Client: The target is antibiotic biosynthesis monooxygenase, or possibly one domain of it.

Target sequence: MSQYIAMNRFLVIPENEEAFQKRWLDREVLLKTVPGFVSFQFLKGPEKEGARLYASHTVWDSYDAFVAWTQSEQFRQAHAGAGQGRALTAGPPVFEGFSVLQNVTV

Starting minibinder sequence: SRERIREALREMIEELKRRAEEEGLSPIEIYDVVMDLAKRIGDPEILFEFGSVYAEVLGVDPDAVQEQMFIVVDILQRQ

Here is the predicted structure of the unmutated complex.
């Protein structure tokens, strides 16, 4: 089974960037204990047309491992933390999943 | 209109919350019901408003809710 990469992309207007980064970086990341989790990166991208792109980049051992995580109690409870205010993104997030065809490491 | 849609979503989610409290539903049971409703929303702009209202009414992390809803809907659409 090939590895699977889950990418979630967010557009954030400049006045919301500081709060958005803080909200993301302050989250407790419990992925380390999830079966099949490989790595996680939170990415700051380019600004285009008045909004900056951010992305979560999560690597899984397989698509089945990713799906199992989305069905887990950990996933289903992940937003239960203190949630105040509105979403800081400029619109709907965009999710894209990828099967890894080649993996080259040092 | 966007405002009328959001107001209707709020009324629906407030009623869901009231019934869940009366029945003693756990946060996970509430999440499962909410995700069942989200899966039926085909318009991503309406789904975005639905997630926003859900997070506001239930007092949960709005960015996490949005991330989760769009993941779950994408998985469903691939099946």
């Amino acid at each position: 089974m090939s590895q699977y990469i889950a990418m979630n992309r967010f557009l954030v207007i400049p006045e919301n960037e500081e709060a958005f980064q803080k909200r993301w970086l302050d989250r407790e990341v419990l992925l380390k204990t999830v079966p099949g989790f490989v790595s996680f990166q939170f990415l700051k991208g380019p600004e285009k047309e008045g909004a900056r792109l951010y992305a979560s980049h999560t690597v899984w051992d397989s698509y089945d491992a990713f799906v199992a995580w989305t069905q887990s109690e950990q996933f289903r409870q992940a937003h239960a933390g203190a949630g105040q205010g509105r979403a800081l993104t400029a619109g709907p997030p965009v999710f894209e999943g990828f099967s890894v065809l080649q993996n080259v490491t040092v | 209109s966007r405002e009328r849609i959001r107001e209707a979503l709020r009324e629906m989610i407030e009623e869901l919350k009231r019934r869940a409290e009366e029945e003693g539903l756990s946060p996970i049971e509430i999440y499962d019901v909410v995700m069942d409703l989200a899966k039926r929303i085909g318009d991503p702009e309406i789904l975005f408003e639905f997630g926003s209202v859900y997070a506001e009414v239930l007092g949960v992390d709005p960015d996490a809710v949005q991330e989760q809803m769009f993941i779950v809907v994408d998985i469903l659409q691939r099946q």

Consultant: Nothing here has been tested at the bench; the structures and every effect on binding are a model's predictions.

Client: The first mutant has tyrosine in place of Phe48, in the binder's helix 3. How does it compare with the starting design?

Consultant: It is predicted to bind more tightly, so it becomes the running best. Phe48 packs against the target's Gly91 and Pro92. Tyr48 keeps both contacts, reaches the target's Pro93, and adds hydrogen bonds to Thr89, to its side chain and its backbone. The likely benefit is that tyrosine keeps the aromatic ring and brings a hydroxyl that can hydrogen-bond.

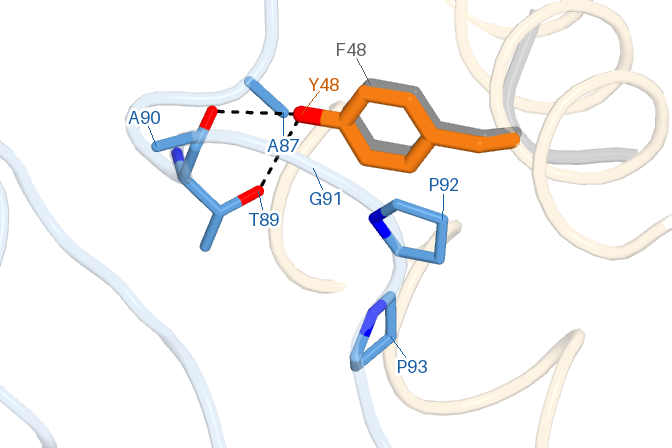
Tyrosine in place of Phe48, with the old side chain in gray, the new one in orange, and the target's Ala87, Thr89, Ala90, Gly91, Pro92 and Pro93 in blue. These views use one predicted model apiece and draw its polar contacts as dashes; the text goes by what most predictions agree on, which may be fewer bonds.

Client: Next, phenylalanine in place of Ala64, in helix 4, with Tyr48 kept.

Consultant: This mutant is expected to be a weaker binder than the running best, which stays as it is. Ala64 touches the target's His79. Phe64 covers more, packing on Arg27, Ala78 and His79, but contacts elsewhere shift: the binder's Pro44 leaves Pro92, Tyr48 leaves Pro93 and Val60 leaves His79. Perhaps the larger ring costs more in these neighbouring contacts than it earns.

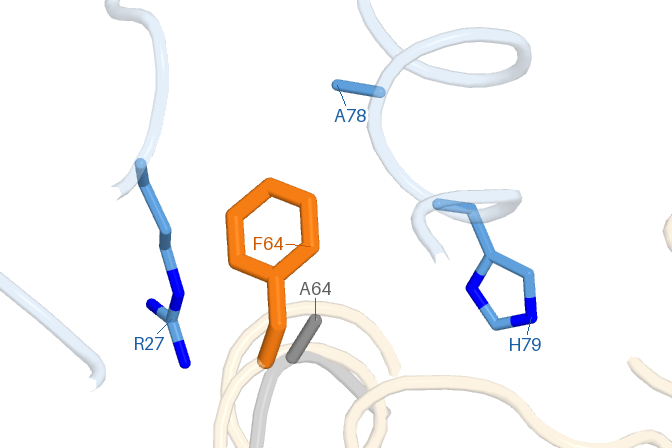
Phenylalanine in place of Ala64, shown with the target's Arg27, Ala78 and His79.

Client: What about proline in place of Asp61, in the loop before helix 4?

Consultant: Binding is predicted to be much weaker, and the substitution is dropped. Asp61 forms a salt bridge with the target's Arg27, and it also packs on His79 and pairs with it backbone to backbone. Pro61 has none of these and rests on Ala82 and Gly83 instead. The probable reason is the lost negative charge, since an uncharged proline cannot answer an arginine.

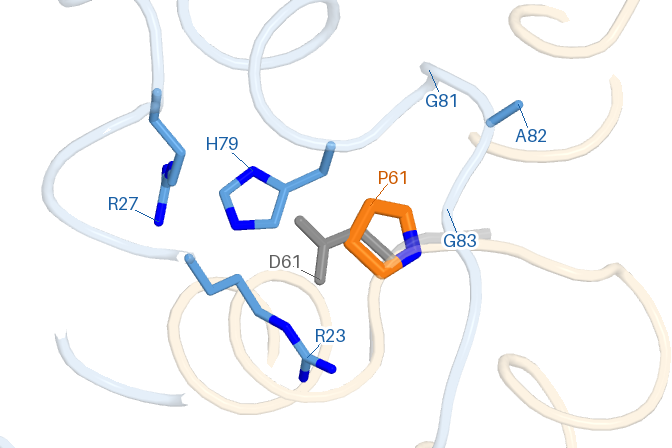
Proline in place of Asp61, shown with the target's Arg23, Arg27, His79, Gly81, Ala82 and Gly83.

Client: And valine in place of Ser52, in helix 3?

Consultant: The model expects a weaker binder, so Ser52 remains. This position sits at the edge of the interface: Ser52 only grazes the target's Arg86, and Val52 only grazes Ala87. Some contacts made by other binder residues disappear, including the backbone pairing between Asp61 and the target's His79. The local change is too small to explain the result by itself.

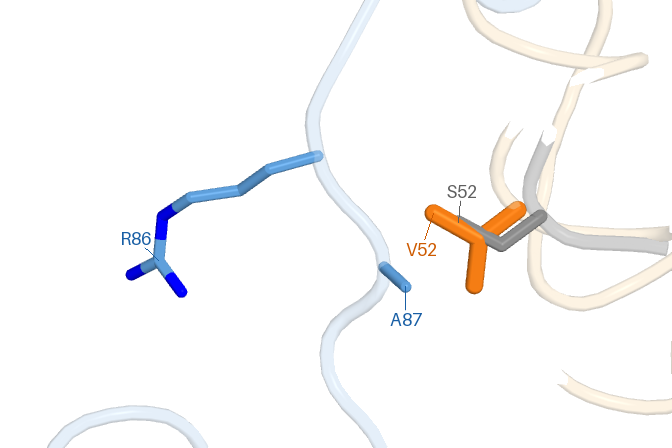
Valine in place of Ser52, shown with the target's Arg86 and Ala87.

Client: Now tyrosine in place of Ile71, in helix 4.

Consultant: It is predicted to bind much more weakly, and Ile71 stays. Ile71 packs on the target's Phe66 and Phe95. Tyr71 touches both of those and also Asn8, Trp69 and Phe75, so a count of neighbours would point the other way. The contacts do not explain the drop. One possibility is that the bulkier side chain fits the space poorly.

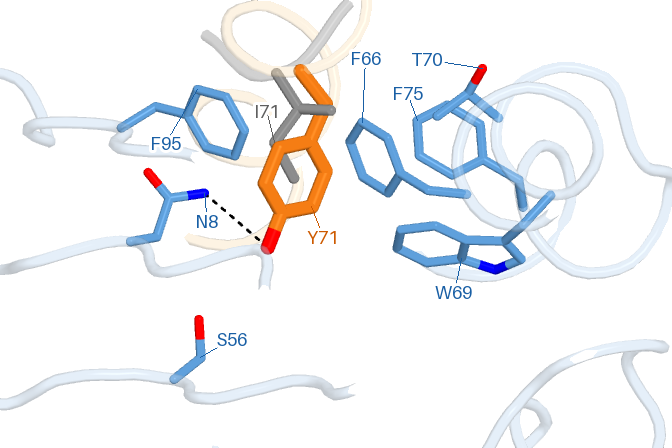
Tyrosine in place of Ile71, shown with the target's Asn8, Ser56, Phe66, Trp69, Thr70, Phe75 and Phe95.

Client: Back to the loop: glutamate in place of Asp61, which keeps the negative charge.

Consultant: This one is also expected to be a weaker binder, though the fall is smaller than with proline. Glu61 holds the salt bridge to the target's Arg27 and adds another to Arg23. It gives up Asp61's packing on His79 and the backbone pairing there, and the binder's Asp63 loses its packing on Ala87 and Leu88. Charge alone does not seem to be enough here; the longer side chain may disturb the closer contacts.

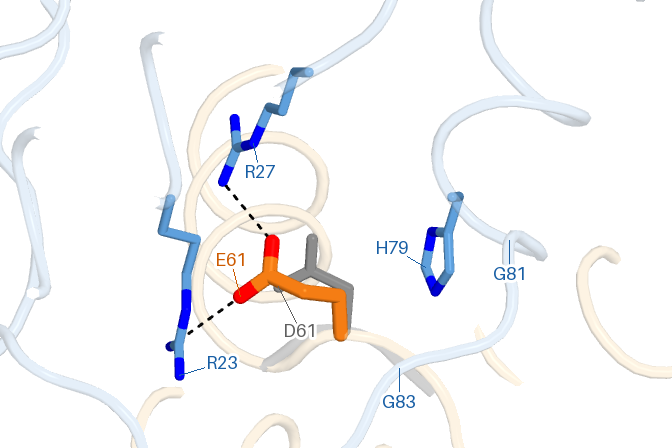
Glutamate in place of Asp61, shown with the target's Arg23, Arg27, His79, Gly81 and Gly83.

Client: The next mutant has two substitutions: glutamine in place of Ile28, in helix 2, and valine in place of Ser52.

Consultant: The pair is predicted to bind more weakly than the running best, and neither is kept. Ile28 packs on the target's Arg76 and Gln77. Gln28 keeps Arg76, to which its backbone now hydrogen-bonds, but loses Gln77. Val52 again makes only marginal contact, near Ala87. Since valine at 52 is already unfavorable when tried alone, the effect of glutamine at 28 cannot be judged from this mutant.

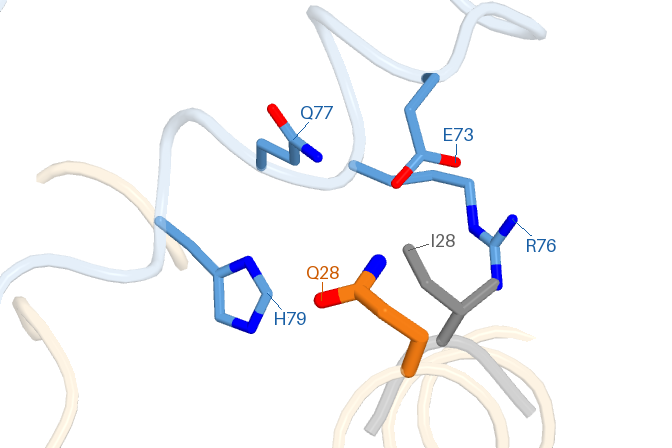
Glutamine in place of Ile28, shown with the target's Glu73, Arg76, Gln77 and His79.

Client: Returning to helix 3, asparagine in place of Tyr48.

Consultant: A much weaker binder is expected, so Tyr48 stays. Tyr48 bonds to Thr89 of the target and packs on Gly91, Pro92 and Pro93. The model does not settle on a clear placement for the mutant, so there are no new contacts to read. Asparagine is polar but small and has no ring, which probably leaves the target's prolines poorly covered.

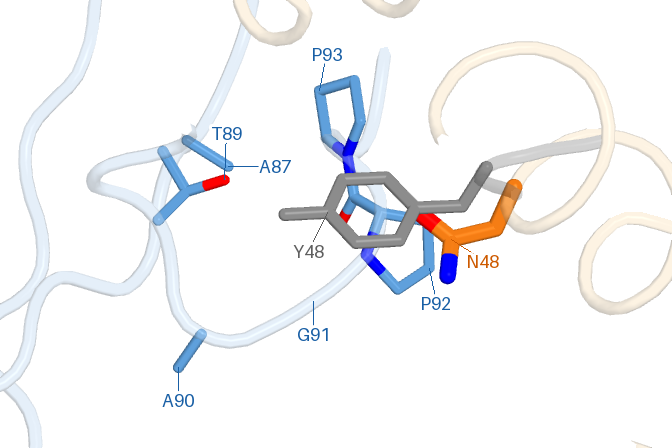
Asparagine in place of Tyr48, shown with the target's Ala87, Thr89, Ala90, Gly91, Pro92 and Pro93.

Client: What of glutamine in place of Arg6, in helix 1?

Consultant: Its binding is predicted to be weaker, and Arg6 is retained. Arg6 lies near the target's Arg86, two positive charges close together, so removing one might look helpful. Gln6, however, finds no lasting contact with the target, and Asp61 loses both its packing on His79 and its backbone pairing there. Nothing at position 6 itself accounts for the result.

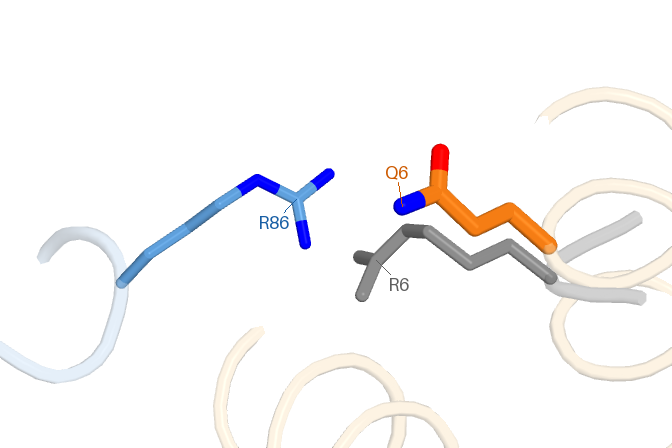
Glutamine in place of Arg6, shown with the target's Arg86.

Client: Then lysine in place of Phe70, in helix 4.

Consultant: The mutant is expected to bind far more weakly, and Phe70 is kept. Phe70 packs on the target's Pro92 and Pro93. With lysine there, the predicted placement is too uncertain to interpret contact by contact. A charged side chain is presumably a poor substitute for an aromatic ring against two prolines.

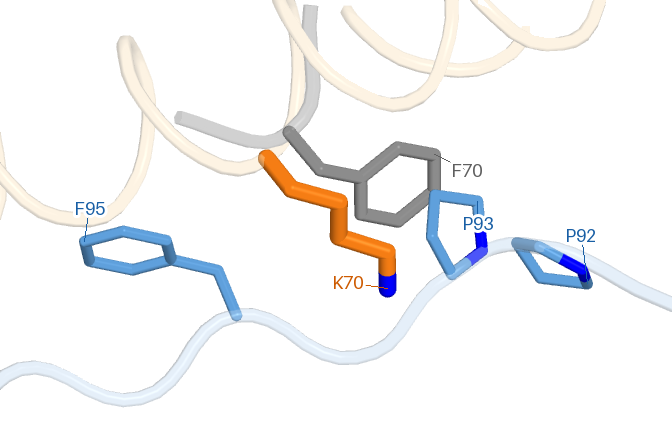
Lysine in place of Phe70, shown with the target's Pro92, Pro93 and Phe95.

Client: Another double mutant: asparagine in place of Asp63 and isoleucine in place of Val72, both in helix 4.

Consultant: Together they are predicted to weaken binding greatly, and both are set aside. Asp63 makes a salt bridge with the target's Arg23, hydrogen-bonds to the backbone of Leu88, and packs on Ala87 and Leu88. Val72 packs on Phe75. The model gives no dependable arrangement for the mutant. Losing the charge opposite Arg23 is a plausible cause, but the two substitutions are not separated.

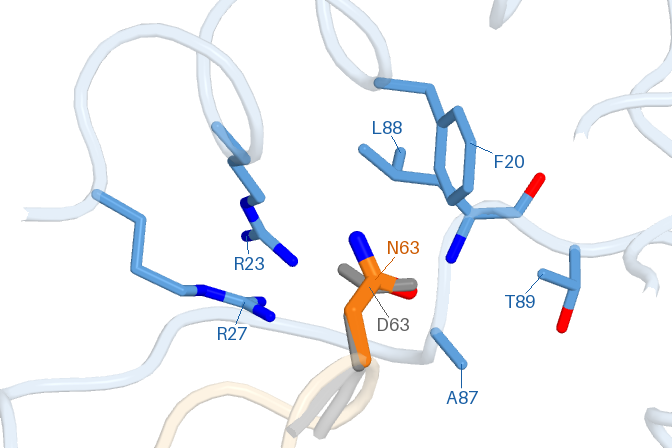
Asparagine in place of Asp63, laid onto the earlier design's pose, with the target's Phe20, Arg23, Arg27, Ala87, Leu88 and Thr89.

Client: Now phenylalanine in place of Ala64 again, this time with methionine in place of Glu67, one helical turn further along helix 4.

Consultant: This pair is predicted to bind more tightly, and both substitutions join Tyr48 in the running best. Phe64 packs on the target's Arg27, Ala78 and His79, as it does alone. Glu67 has a salt bridge with Arg27 and packs on Phe10 and Trp24; Met67 gives up the salt bridge but packs on Asn8, Phe10 and Trp24. Methionine's nonpolar side chain probably suits the two aromatic residues better. Phe64 alone is unfavorable, so the gain needs Met67, but methionine without Phe64 is untested.

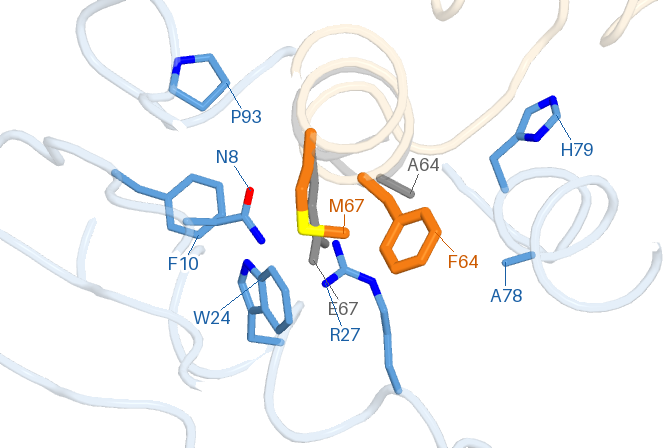
Phenylalanine in place of Ala64 and methionine in place of Glu67, shown with the target's Asn8, Phe10, Trp24, Arg27, Ala78, His79 and Pro93.

Client: On that new background, tryptophan in place of Asp74, towards the end of helix 4.

Consultant: It is expected to be a stronger binder, and Trp74 is carried forward. Asp74 packs only on the target's Phe95. Trp74 keeps that contact and adds Tyr63. A few contacts vanish elsewhere, among them a hydrogen bond from the binder's Tyr54 to His79. A large aromatic side chain likely sits better than a charged one beside two aromatic residues.

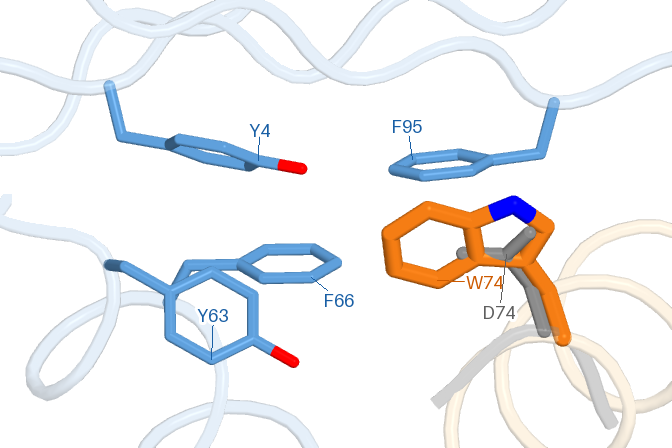
Tryptophan in place of Asp74, shown with the target's Tyr4, Tyr63, Phe66 and Phe95.

Client: Next, aspartate in place of Glu56, in helix 3, together with glutamine in place of Asp63.

Consultant: The double mutant is predicted to bind more weakly than the running best, which is unchanged. Glu56 lies at the margin, near the target's Gly85 and Arg86, and Asp56 makes no steady contact. Gln63 still packs on Phe20 and Arg23 but loses Asp63's salt bridge with Arg23 and its hydrogen bond to the backbone of Leu88. The missing charge at 63 is the likelier cause, though the pair does not prove it.

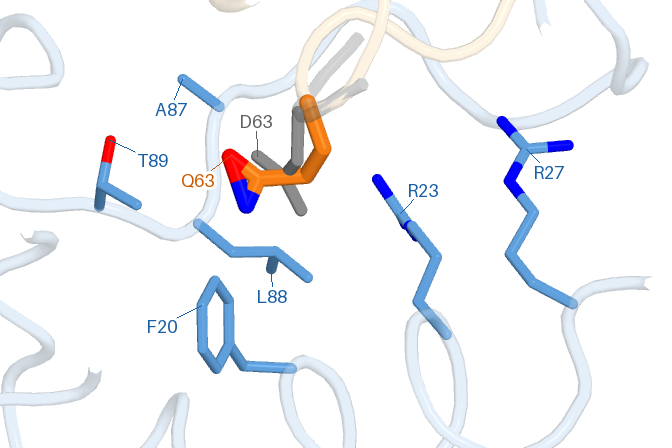
Glutamine in place of Asp63, shown with the target's Phe20, Arg23, Arg27, Ala87, Leu88 and Thr89.

Client: And lysine in place of Glu56, combined with glutamate in place of Asp61?

Consultant: Weaker binding is predicted here too, and neither substitution is kept. Asp61 now bridges to the target's Arg27, pairs with the backbone of Gly83 and packs on Arg23 and Gly83. Glu61 bridges to Arg23 instead and loses the Arg27 and Gly83 contacts. Lys56 has no steady contact. The outcome agrees with glutamate's earlier showing at 61, but the share due to lysine is unknown.

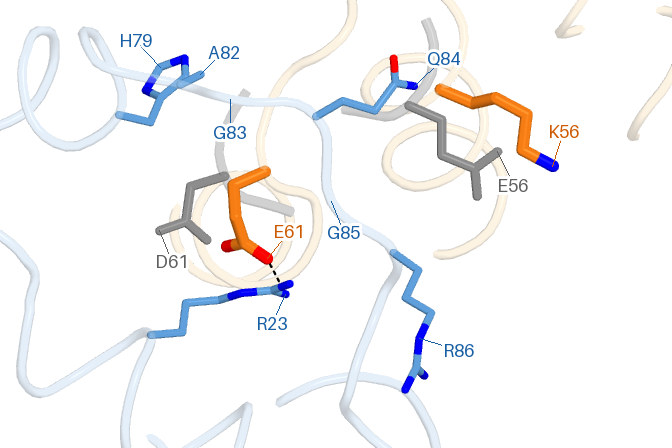
Glutamate in place of Asp61 and lysine in place of Glu56, shown with the target's Arg23, His79, Ala82, Gly83, Gln84, Gly85 and Arg86.

Client: Two more in helix 4: leucine in place of Phe70 and aspartate in place of Val72.

Consultant: This mutant is expected to be a much weaker binder, so Phe70 and Val72 both remain. They pack on the target's Pro92 and Pro93 and on its Phe75, respectively. No reliable placement emerges for the mutant. A negative charge facing Phe75 is an obvious suspect, but leucine at 70 may contribute as well.

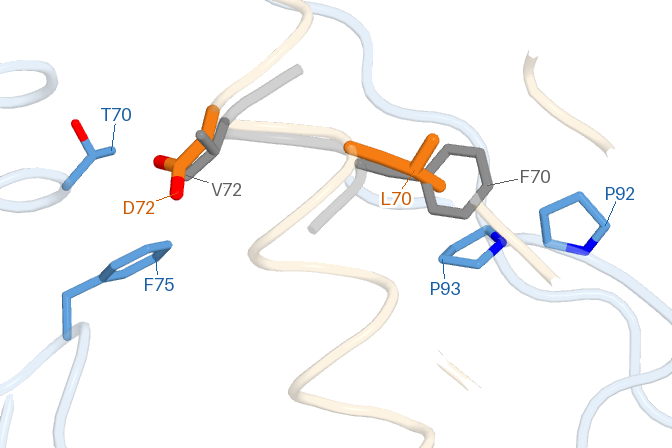
Leucine in place of Phe70 and aspartate in place of Val72, shown with the target's Thr70, Phe75, Pro92 and Pro93.

Client: Now serine in place of Glu45, in helix 3, with alanine in place of Val72.

Consultant: Binding is predicted to fall sharply, and both are rejected. Glu45 packs on the target's Pro92 and Val72 on Phe75. Once more the model leaves the mutant's position unresolved. Both new side chains are smaller, so lost packing is a reasonable guess, without showing which one matters more.

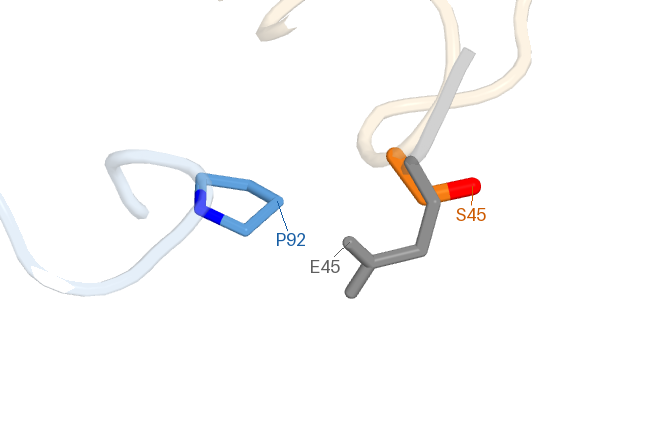
Serine in place of Glu45, laid onto the earlier design's pose, with the target's Pro92.

Client: What about phenylalanine in place of Pro62, at the start of helix 4?

Consultant: The prediction is much weaker binding, and Pro62 stays. Pro62 packs on the target's Arg23, Gln84, Gly85, Arg86 and Ala87; Phe62 keeps only Ala87. Tyr48 also loses its hydrogen bonds to Thr89. Asp61 gains a salt bridge with Arg23, which evidently does not make up for this. The larger ring probably does not fit where the compact proline does.

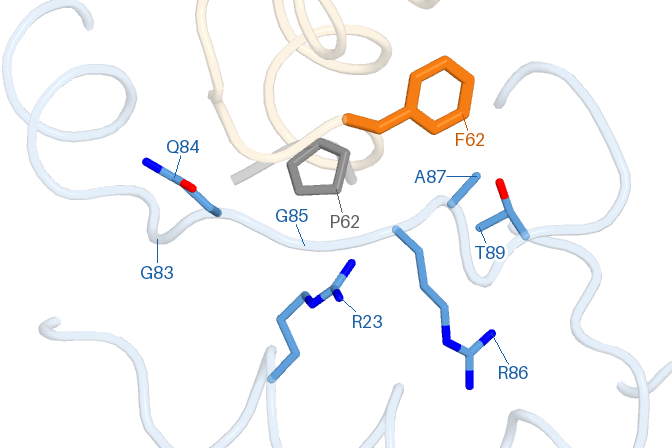
Phenylalanine in place of Pro62, shown with the target's Arg23, Gly83, Gln84, Gly85, Arg86, Ala87 and Thr89.

Client: And alanine in place of Tyr31, in helix 2, with leucine in place of Gln68, in helix 4?

Consultant: This pair is expected to bind much more weakly, and the running best stands. Tyr31 packs on the target's Arg76 and His79; Ala31 loses Arg76 and touches His79 and Ala80. Gln68 packs on Phe75 and hydrogen-bonds to its backbone. Leu68 packs more widely, on Trp69, Phe75, Ala78 and His79, but cannot make that bond. Either loss could matter, and the pair does not separate them.

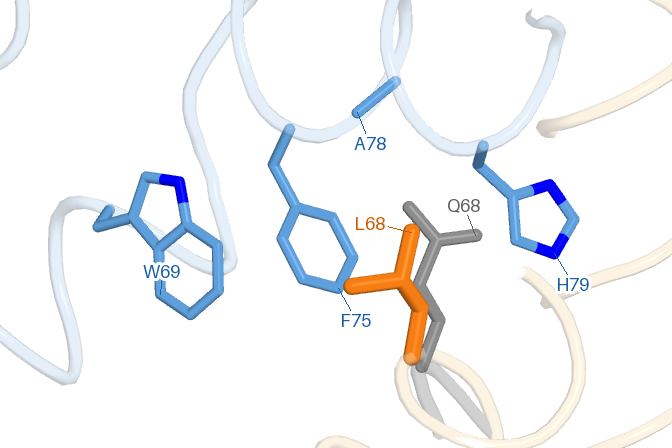
Leucine in place of Gln68, shown with the target's Trp69, Phe75, Ala78 and His79.

Client: Which design is the overall best?

Consultant: It is the one with tyrosine in place of Phe48, phenylalanine in place of Ala64, methionine in place of Glu67 and tryptophan in place of Asp74. It is predicted to bind much more tightly than the starting design.

Final binder sequence: SRERIREALREMIEELKRRAEEEGLSPIEIYDVVMDLAKRIGDPEILYEFGSVYAEVLGVDPDFVQMQMFIVVWILQRQ

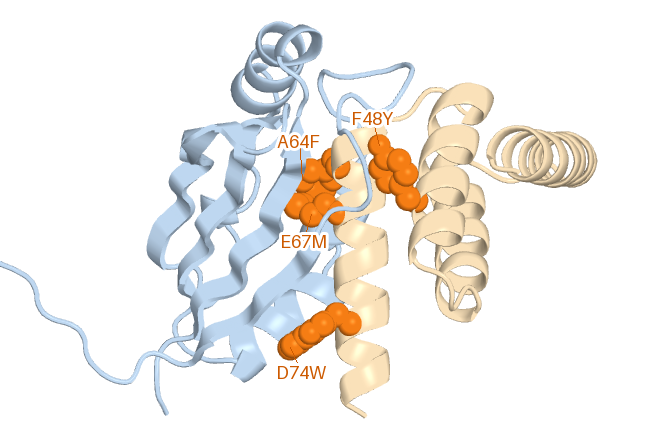
The whole final complex, with the target in pale blue, the binder in pale orange, and the side chains that differ from the start as orange spheres.

Client: What, then, does this target want from a binder?

Consultant: The predictions favor a mostly nonpolar helix 4, flanked by a few well-placed charges and hydrogen bonds.

Against the target's Gly91, Pro92 and Pro93, they favor aromatic rings: tyrosine at 48, which also bonds to Thr89, and phenylalanine at 70. Asparagine at 48 and lysine at 70 both look costly. Near Phe10, Trp24, Tyr63 and Phe95, they favor methionine at 67, tested only alongside Phe64, and tryptophan at 74.

More bulk is not always better. Isoleucine at 71 is preferred to tyrosine, proline at 62 to phenylalanine, and Phe64 helps only in company with Met67. Valine at 72 looks worth keeping, since isoleucine, aspartate and alanine all appear in weaker mutants, though always beside a second substitution.

The target's Arg23 and Arg27 call for acids of the right length. Aspartate at 61 is preferred to proline and glutamate. Aspartate at 63 also seems important, but its replacements were only tried in pairs. The same doubt covers Tyr31, Glu45 and Gln68, which are best left alone until tested singly.

At the edges, the predictions favor keeping Arg6 and Ser52, even though their contacts do not show why.